Designing a minibinder against a DUF86 domain-containing protein

The target is a bacterial DUF86 domain-containing protein: MVDKPKLDQVLSNCREYVRSLARLRDVPRDAFLSDPDRVASAKYFFVIAIEACLDAANHIVSSECFRLPSDHADSFRVLAENGVVGEELLPALMAMARFRNRLVHVYWQVDDSLVREYLETRLGDFEAYVAQVARFSRSKPAE

The starting design is a 77-residue minibinder: SEEKLKKLILELVERARKVEKIIYRIVYALLAFQHYLYLKGEEGELYRKVRKAEKEMDNNVEAIEVYLDFIEEELSK

Here is the predicted structure of the unmutated complex.
Amino acid sequence: MVDKPKLDQVLSNCREYVRSLARLRDVPRDAFLSDPDRVASAKYFFVIAIEACLDAANHIVSSECFRLPSDHADSFRVLAENGVVGEELLPALMAMARFRNRLVHVYWQVDDSLVREYLETRLGDFEAYVAQVARFSRSKPAE
Amino acid sequence: SEEKLKKLILELVERARKVEKIIYRIVYALLAFQHYLYLKGEEGELYRKVRKAEKEMDNNVEAIEVYLDFIEEELSK
């Protein structure tokens, strides 16, 4: 049911985006916040990294015939309910979905310091998600 | 009064949240239908149209959700 090559590509893309975010995290805070190009890059990479996480989640939900989510944050809840990701990661994943929606639809509400806070504190959550989904993908037999 | 207006707006937001949830269910039904078409080998025009419709509807309901959140946050200050 799960298309392993497709899922592996989505996870590989997410890792690449997270590496780009890590490079931006390494810029000192004041230099980051005073550079609109770096802030815009961080926003862009967060959007596509979170979209990759959602794409992986939605693929798993439909391929495994799990219950249909009621929103993007609920997609991650469905994964947790079915043991694909740990419950301890779920609050961070749900916050990612809400953060991405704001970045896409109401970017003027998103404070640059909040973007920086996410750079400093949330990249490990992406790494944990990718690792747990990759483990799930490897655990699926060919038949 | 201002307080009466706030209460009315929040009531309308709560009712709008119920509609929002229904729209998300339609989005996820369209995703499931895309997967069904994929399994049947239908990757042509019908598949692409369903995918486009799903993405457009999803984008719109995301915007609704964010603006309802914004209204609630502003009125809770």

Every structure and every effect on binding described here is a computed prediction, not a measurement.

1. The first candidate makes the swap D58N in the binder's second helix. Asp58 has no contacts to assign, because the starting design cannot be placed reliably on the target. The swap seems to favor predicted binding, and this candidate becomes the parent sequence, the design that further swaps build on. The binder's new Asn58 hydrogen-bonds to target His72, so a neutral amide may suit this spot better than a negative charge.

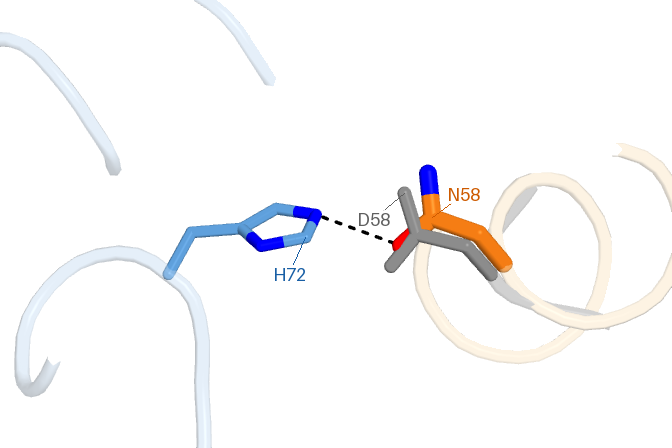
D58N beside target His72, with the old side chain in gray, the new one in orange and the target in blue. Only one of the repeated predictions is pictured each time, with dashes for its possible hydrogen bonds; the discussion ignores those that don't recur across predictions.

2. A63Q lengthens a second-helix alanine that rests against target His105. The predicted verdict is improved binding, and the swap is kept. Gln63 still leans on His105, while two contacts appear on the first helix: a salt bridge from Lys21 to target Asp71 and a hydrogen bond from His35 to target Ser63. The benefit may therefore be indirect.

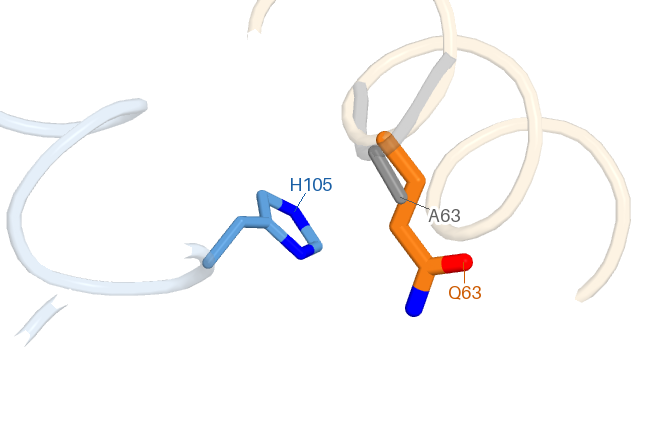
A63Q with target His105.

3. N58R+F70Y changes two second-helix residues: Asn58, which hydrogen-bonds to target His72, and Phe70, which lies against target Gln109. The prediction calls for reduced binding, so the parent sequence stands. Arg58 touches His72 without the hydrogen bond, Tyr70 keeps the Gln109 contact, and binder Glu62 loses a backbone hydrogen bond with target Asn101. The missing bonds are a plausible cause, though neither swap can be singled out.

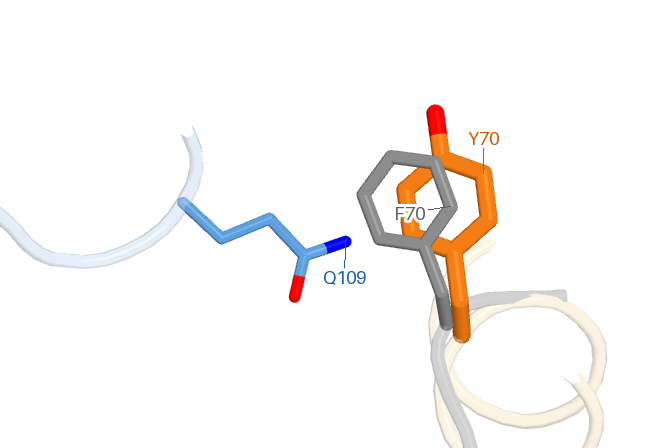
F70Y with target Gln109.

4. In L31D+N58R+N59L+D69G, only binder Asn58 starts with a firm contact, its bond to target His72. Leu31, on the first helix, grazes target Asn58 and Ser62, while Asn59 and Asp69 brush target His105 and Arg102, respectively. Against the parent sequence, predicted binding is far weaker, and the set is dropped. Leu59 meets His105, but Arg58 sits near the like charge of target Arg100, and hydrogen bonds to target Asp3 and Asn101 disappear. Repulsion may contribute, as may placing aspartate and glycine, both poor helix formers, within helices.

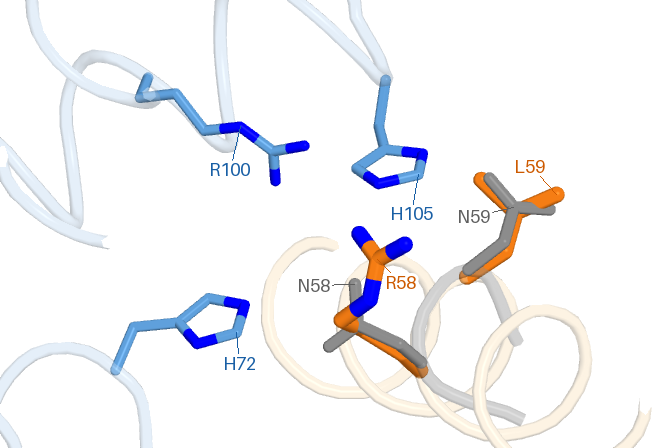
N58R and N59L with target His72, Arg100 and His105.

5. Y38Q+F70I replaces an aromatic residue on each helix. Tyr38 hydrogen-bonds to target Asp3, and Phe70 contacts target Gln109. This candidate is modelled as a better binder than the parent sequence, and both swaps carry forward. Gln38 only skims target Lys6, and binder His35 loses its bond to target Ser63, but Ile70 reaches target Val106 as well as Gln109. The added nonpolar contact could explain the gain, although the two swaps are not tested apart.

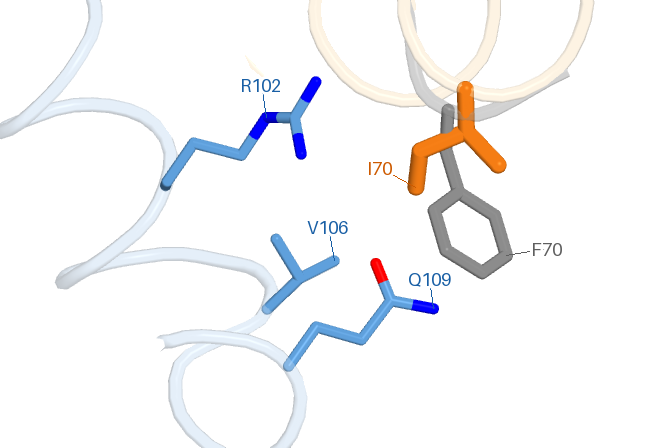
F70I with target Arg102, Val106 and Gln109.

6. Y28F removes a hydroxyl from the first helix. Tyr28 hydrogen-bonds to target Asn58 and His72, and also nestles against target Leu68, Pro69, Asp71 and Ser75. Predicted binding moves in neither direction, and the parent sequence keeps its tyrosine. Phe28 gives up both hydrogen bonds and the Ser75 contact but retains the other packing, which suggests that the ring does most of the work.

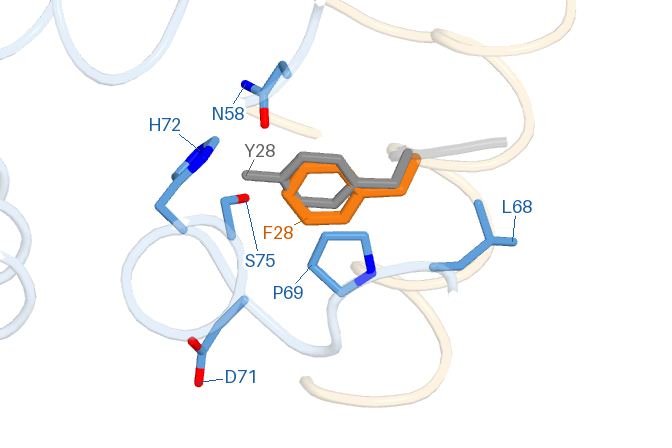
Y28F among target Asn58, Leu68, Pro69, Asp71, His72 and Ser75.

7. N59F puts a large ring on the second helix, where Asn59 makes only glancing contact with target His105. The swap appears highly unfavorable to predicted binding and is discarded. The binder no longer has a reliable placement on the target, so there are no new contacts to explain the result.

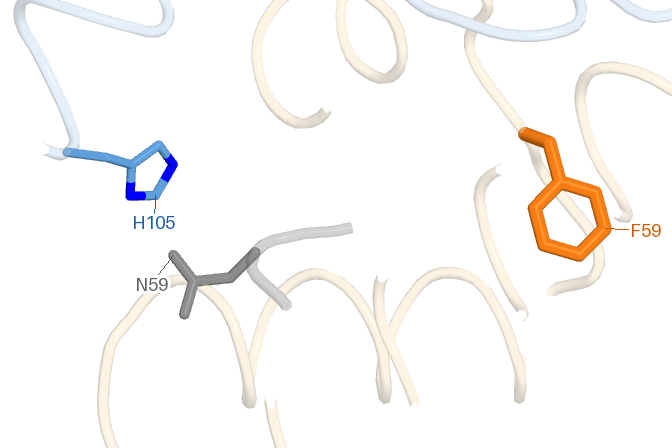
N59F near target His105, with the variant laid onto the earlier design's pose.

8. E20A+Y24F+Y28F+E62L alters both helices. Glu20 sits near the like charge of target Asp71, Tyr24 lies on target Ser70, Asp71 and His72, and Tyr28 bonds to target Asn58 and His72. Glu62 has a salt bridge with target Arg100 and hydrogen bonds with target His72, Asn101 and His105. The computed verdict is improved binding, and all four swaps join the parent sequence. The binder shifts: Phe24 now reaches target Asn58 and Pro69, Phe28 reaches target Val61 and Ser62, and Leu62 rests on His72 and Arg100. Ala20 has no lasting contact, while binder Leu31 settles on target Ser62 and Gln38 bonds to target Asp3. Nonpolar packing and less repulsion probably outweigh the lost polar network.

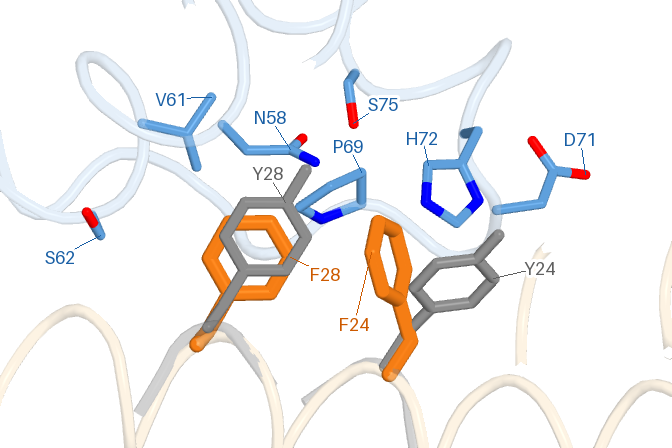
Y28F and Y24F with target Asn58, Val61, Ser62, Pro69, Asp71, His72 and Ser75, with the old binder laid onto the new pose.

9. L62S puts a small polar residue in place of the leucine lying against target His72 and Arg100. The predicted call is greatly reduced binding, so leucine stays. The binder's Ser62 hydrogen-bonds to target His105, but the pose moves, separating binder Leu31 from target Ser62 and binder Gln38 from target Asp3. Leucine's nonpolar bulk may hold the binder where its first helix can make those contacts.

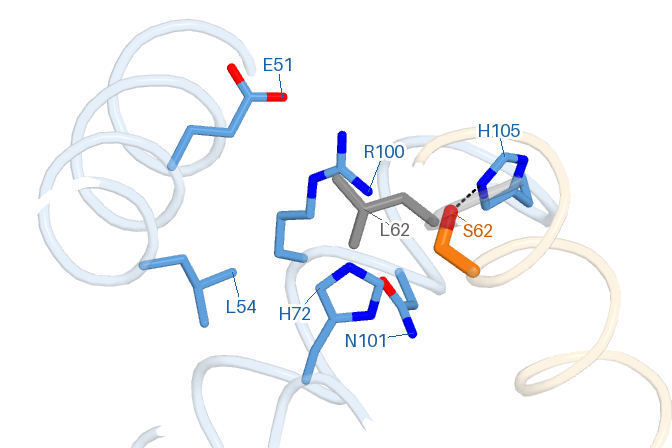
L62S with target His72, Arg100, Asn101 and His105.

10. Q34E+L62S changes first-helix Gln34, which hydrogen-bonds to target Lys6, along with the leucine on target His72 and Arg100. Compared with the parent sequence, expected binding is far weaker, and neither swap is kept. Glu34 finds no stable partner, even though its charge complements lysine. The binder's Ser62 bonds to target Arg100 and His105, and the pose shifts with the same losses as before. L62S alone could account for a drop this large.

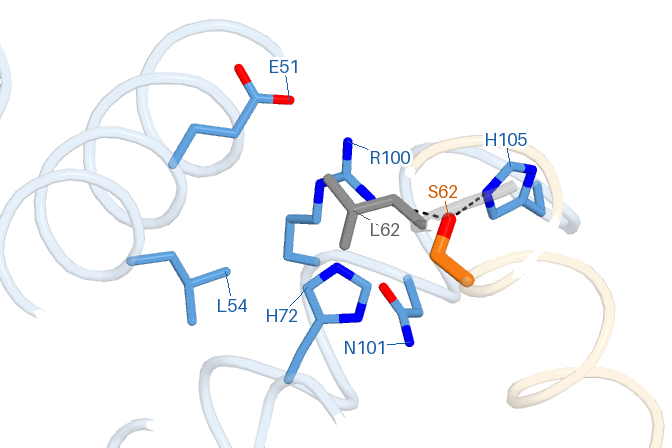
L62S among target Glu51, Leu54, His72, Arg100, Asn101 and His105.

11. F28H+Q34E+H35M+L62S adds two first-helix swaps to that pair. Phe28 covers target Asn58, Val61, Ser62, Leu68 and Pro69, while His35 has no consistent contact. The candidate is predicted to be a worse binder than the parent sequence and is set aside. His28 keeps most of the ring's packing and hydrogen-bonds to target Ser62, and Met35 touches target Ser62 and Ser63. These two additions may together soften the cost of the other pair, since the decline is smaller than in candidate 10.

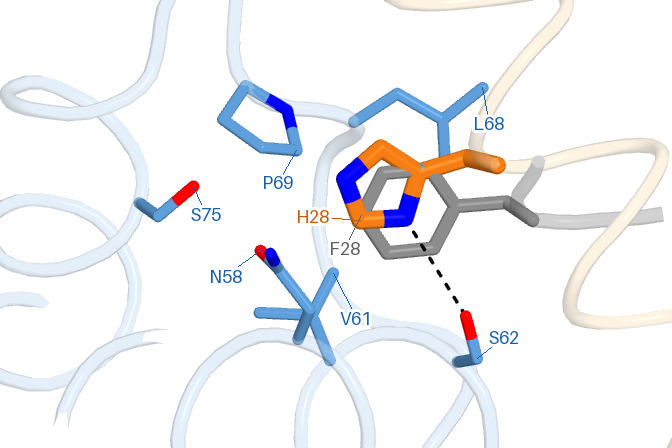
F28H with target Asn58, Val61, Ser62, Leu68, Pro69 and Ser75.

12. L39F enlarges a first-helix leucine that just reaches Glu143, the target's last residue. Computed binding shows no real movement up or down, and the parent sequence is unchanged. Phe39 makes no persistent contact, so this position probably lies outside the working interface.

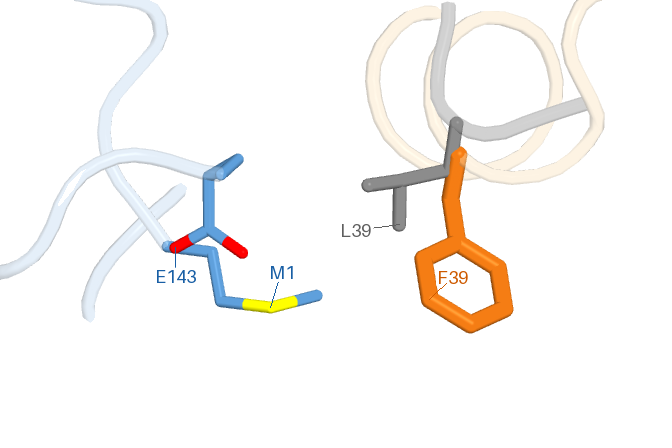
L39F with target Met1 and Glu143.

13. E74N shortens and neutralizes a residue near the end of the second helix. Glu74 hydrogen-bonds with target Tyr107, in part through backbone atoms. The swap looks unfavorable to predicted binding and is not adopted. Asn74 still bonds to Tyr107, but the backbone interaction is gone. Binder Tyr67 also loses its bond to target His105, and binder Glu73 comes away from Tyr107. Glutamate's reach or charge may help seat this end of the helix.

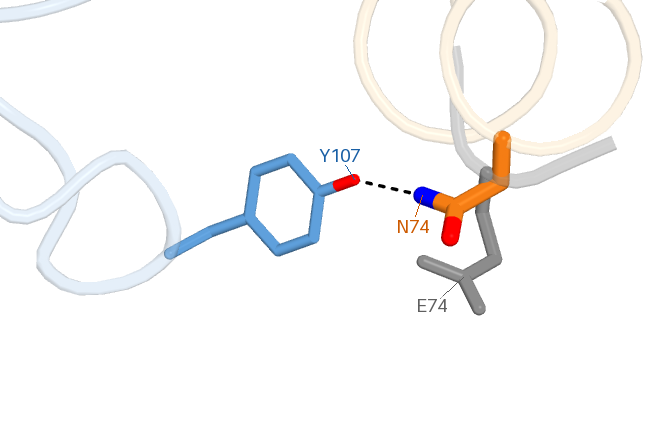
E74N with target Tyr107.

14. L62S+Q63A trims two neighbors on the second helix. Leu62 contacts target His72 and Arg100, whereas Gln63 has had no regular partner since candidate 8. The predicted verdict is much worse binding, and the parent sequence stands. Both new residues engage target His105, Ser62 by a hydrogen bond and Ala63 by packing and a backbone bond. Yet the binder shifts and loses the first-helix contacts with target Ser62 and Asp3. Extra contact with His105 apparently cannot replace the leucine.

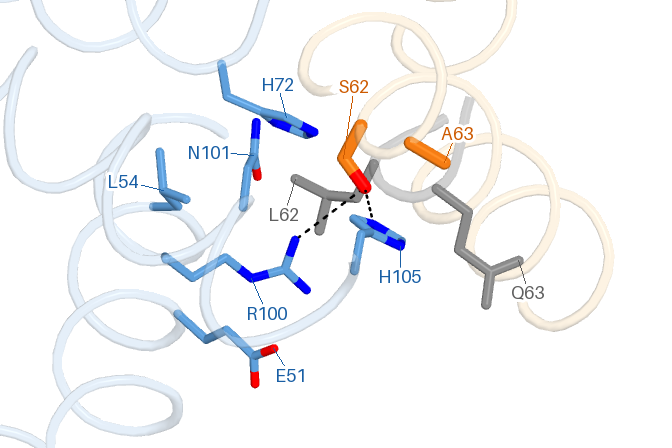
L62S and Q63A with target His72, Arg100, Asn101 and His105.

15. I70E introduces a charge where Ile70 tucks against the rings of target His105, Tyr107 and Trp108. The prediction is reduced binding, so isoleucine remains. Glu70 hydrogen-bonds to His105 and still touches Trp108, but no longer meets Tyr107. Binder Tyr67 also lets go of His105, and binder Val66 of Trp108. Despite a few new contacts elsewhere, this aromatic patch seems to prefer a nonpolar partner.

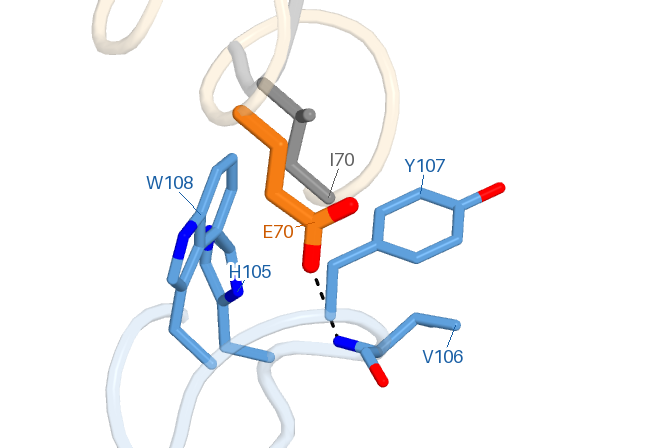
I70E with target His105, Val106, Tyr107 and Trp108.

16. L62E restores the original glutamate in place of the leucine on target His72 and Arg100. Next to the parent sequence, modelled binding is weaker, and the reversal is dropped. Glu62 recovers its salt bridge with Arg100 and its hydrogen bonds with target His72, Asn101 and His105. However, the pose shifts, and binder Leu31 and Gln38 again lose their hold on target Ser62 and Asp3. This isolates one swap from candidate 8 and suggests that the pose leucine supports is worth more than those polar bonds.

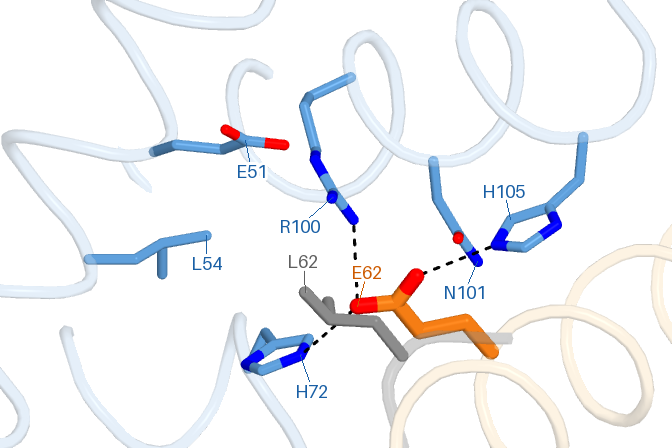
L62E with target His72, Arg100, Asn101 and His105.

17. H35M+N59F changes one residue on each helix, neither in steady contact with the target. The candidate is expected to be a far worse binder than the parent sequence and is not kept. Met35 lies against target His59, Ser62 and Ser63, and Phe59 against target Val104 and His105, with a backbone bond to the latter. The binder shifts, giving up Leu31's packing on target Ser62 and Gln38's bond to target Asp3. Phe59 is the likelier cause, given its effect alone in candidate 7.

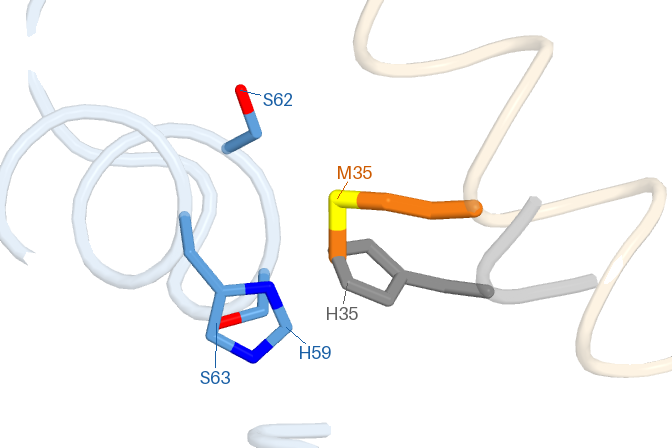
H35M with target His59, Ser62 and Ser63.

18. Q38R places a positive charge on the first helix, where Gln38 hydrogen-bonds to target Asp3. The direction of predicted binding is essentially flat, and glutamine stays. Arg38 lies against Asp3 and forms a salt bridge with it, apparently trading one polar contact for another of similar worth.

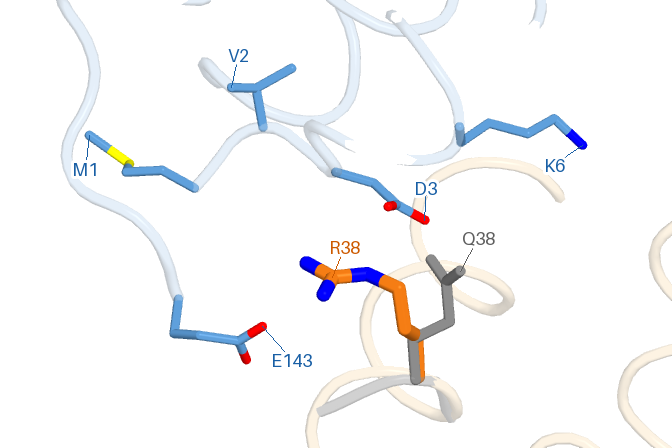
Q38R with target Met1, Val2, Asp3, Lys6 and Glu143.

The best design overall is candidate 8, which carries E20A+Y24F+Y28F+Y38Q+D58N+E62L+A63Q+F70I. It has a confidently modelled interface and is predicted to bind far better than the starting design.

Its sequence is: SEEKLKKLILELVERARKVAKIIFRIVFALLAFQHYLQLKGEEGELYRKVRKAEKEMNNNVLQIEVYLDIIEEELSK

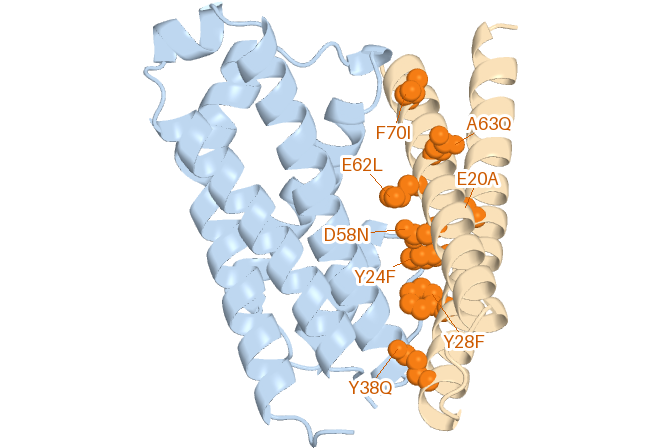
The whole final complex, with the target in pale blue, the binder in pale orange and the side chains that differ from the start as orange spheres.

The predictions favor a binder that covers two regions of this target with nonpolar side chains. In one, rings at binder positions 24 and 28 lie across target Asn58, Val61, Ser62, Leu68, Pro69, Asp71 and His72, helped by Leu31. Beside them, position 62 does better with leucine than with serine or glutamate, even next to target Arg100. In the other, binder Val66 and Ile70 meet the patch formed by target His105, Tyr107 and Trp108.

Around these, the favored design places polar partners: binder Asn58 and Glu65 for target His72, Tyr67 for target His105, Glu73 for target Arg102 and Trp108, and Glu74 for target Tyr107. Binder Gln34 and Tyr47 bond to target Lys6, and either glutamine or arginine at position 38 suits target Asp3.

The predictions argue against aspartate at binder position 58, phenylalanine at 59, serine or glutamate at 62, glutamate at 70 and asparagine at 74. Arginine at 58 is also suspect, though it appears only alongside other swaps. Added hydrogen bonds tend not to help predicted binding when they come with a shift that loosens the first helix's contacts.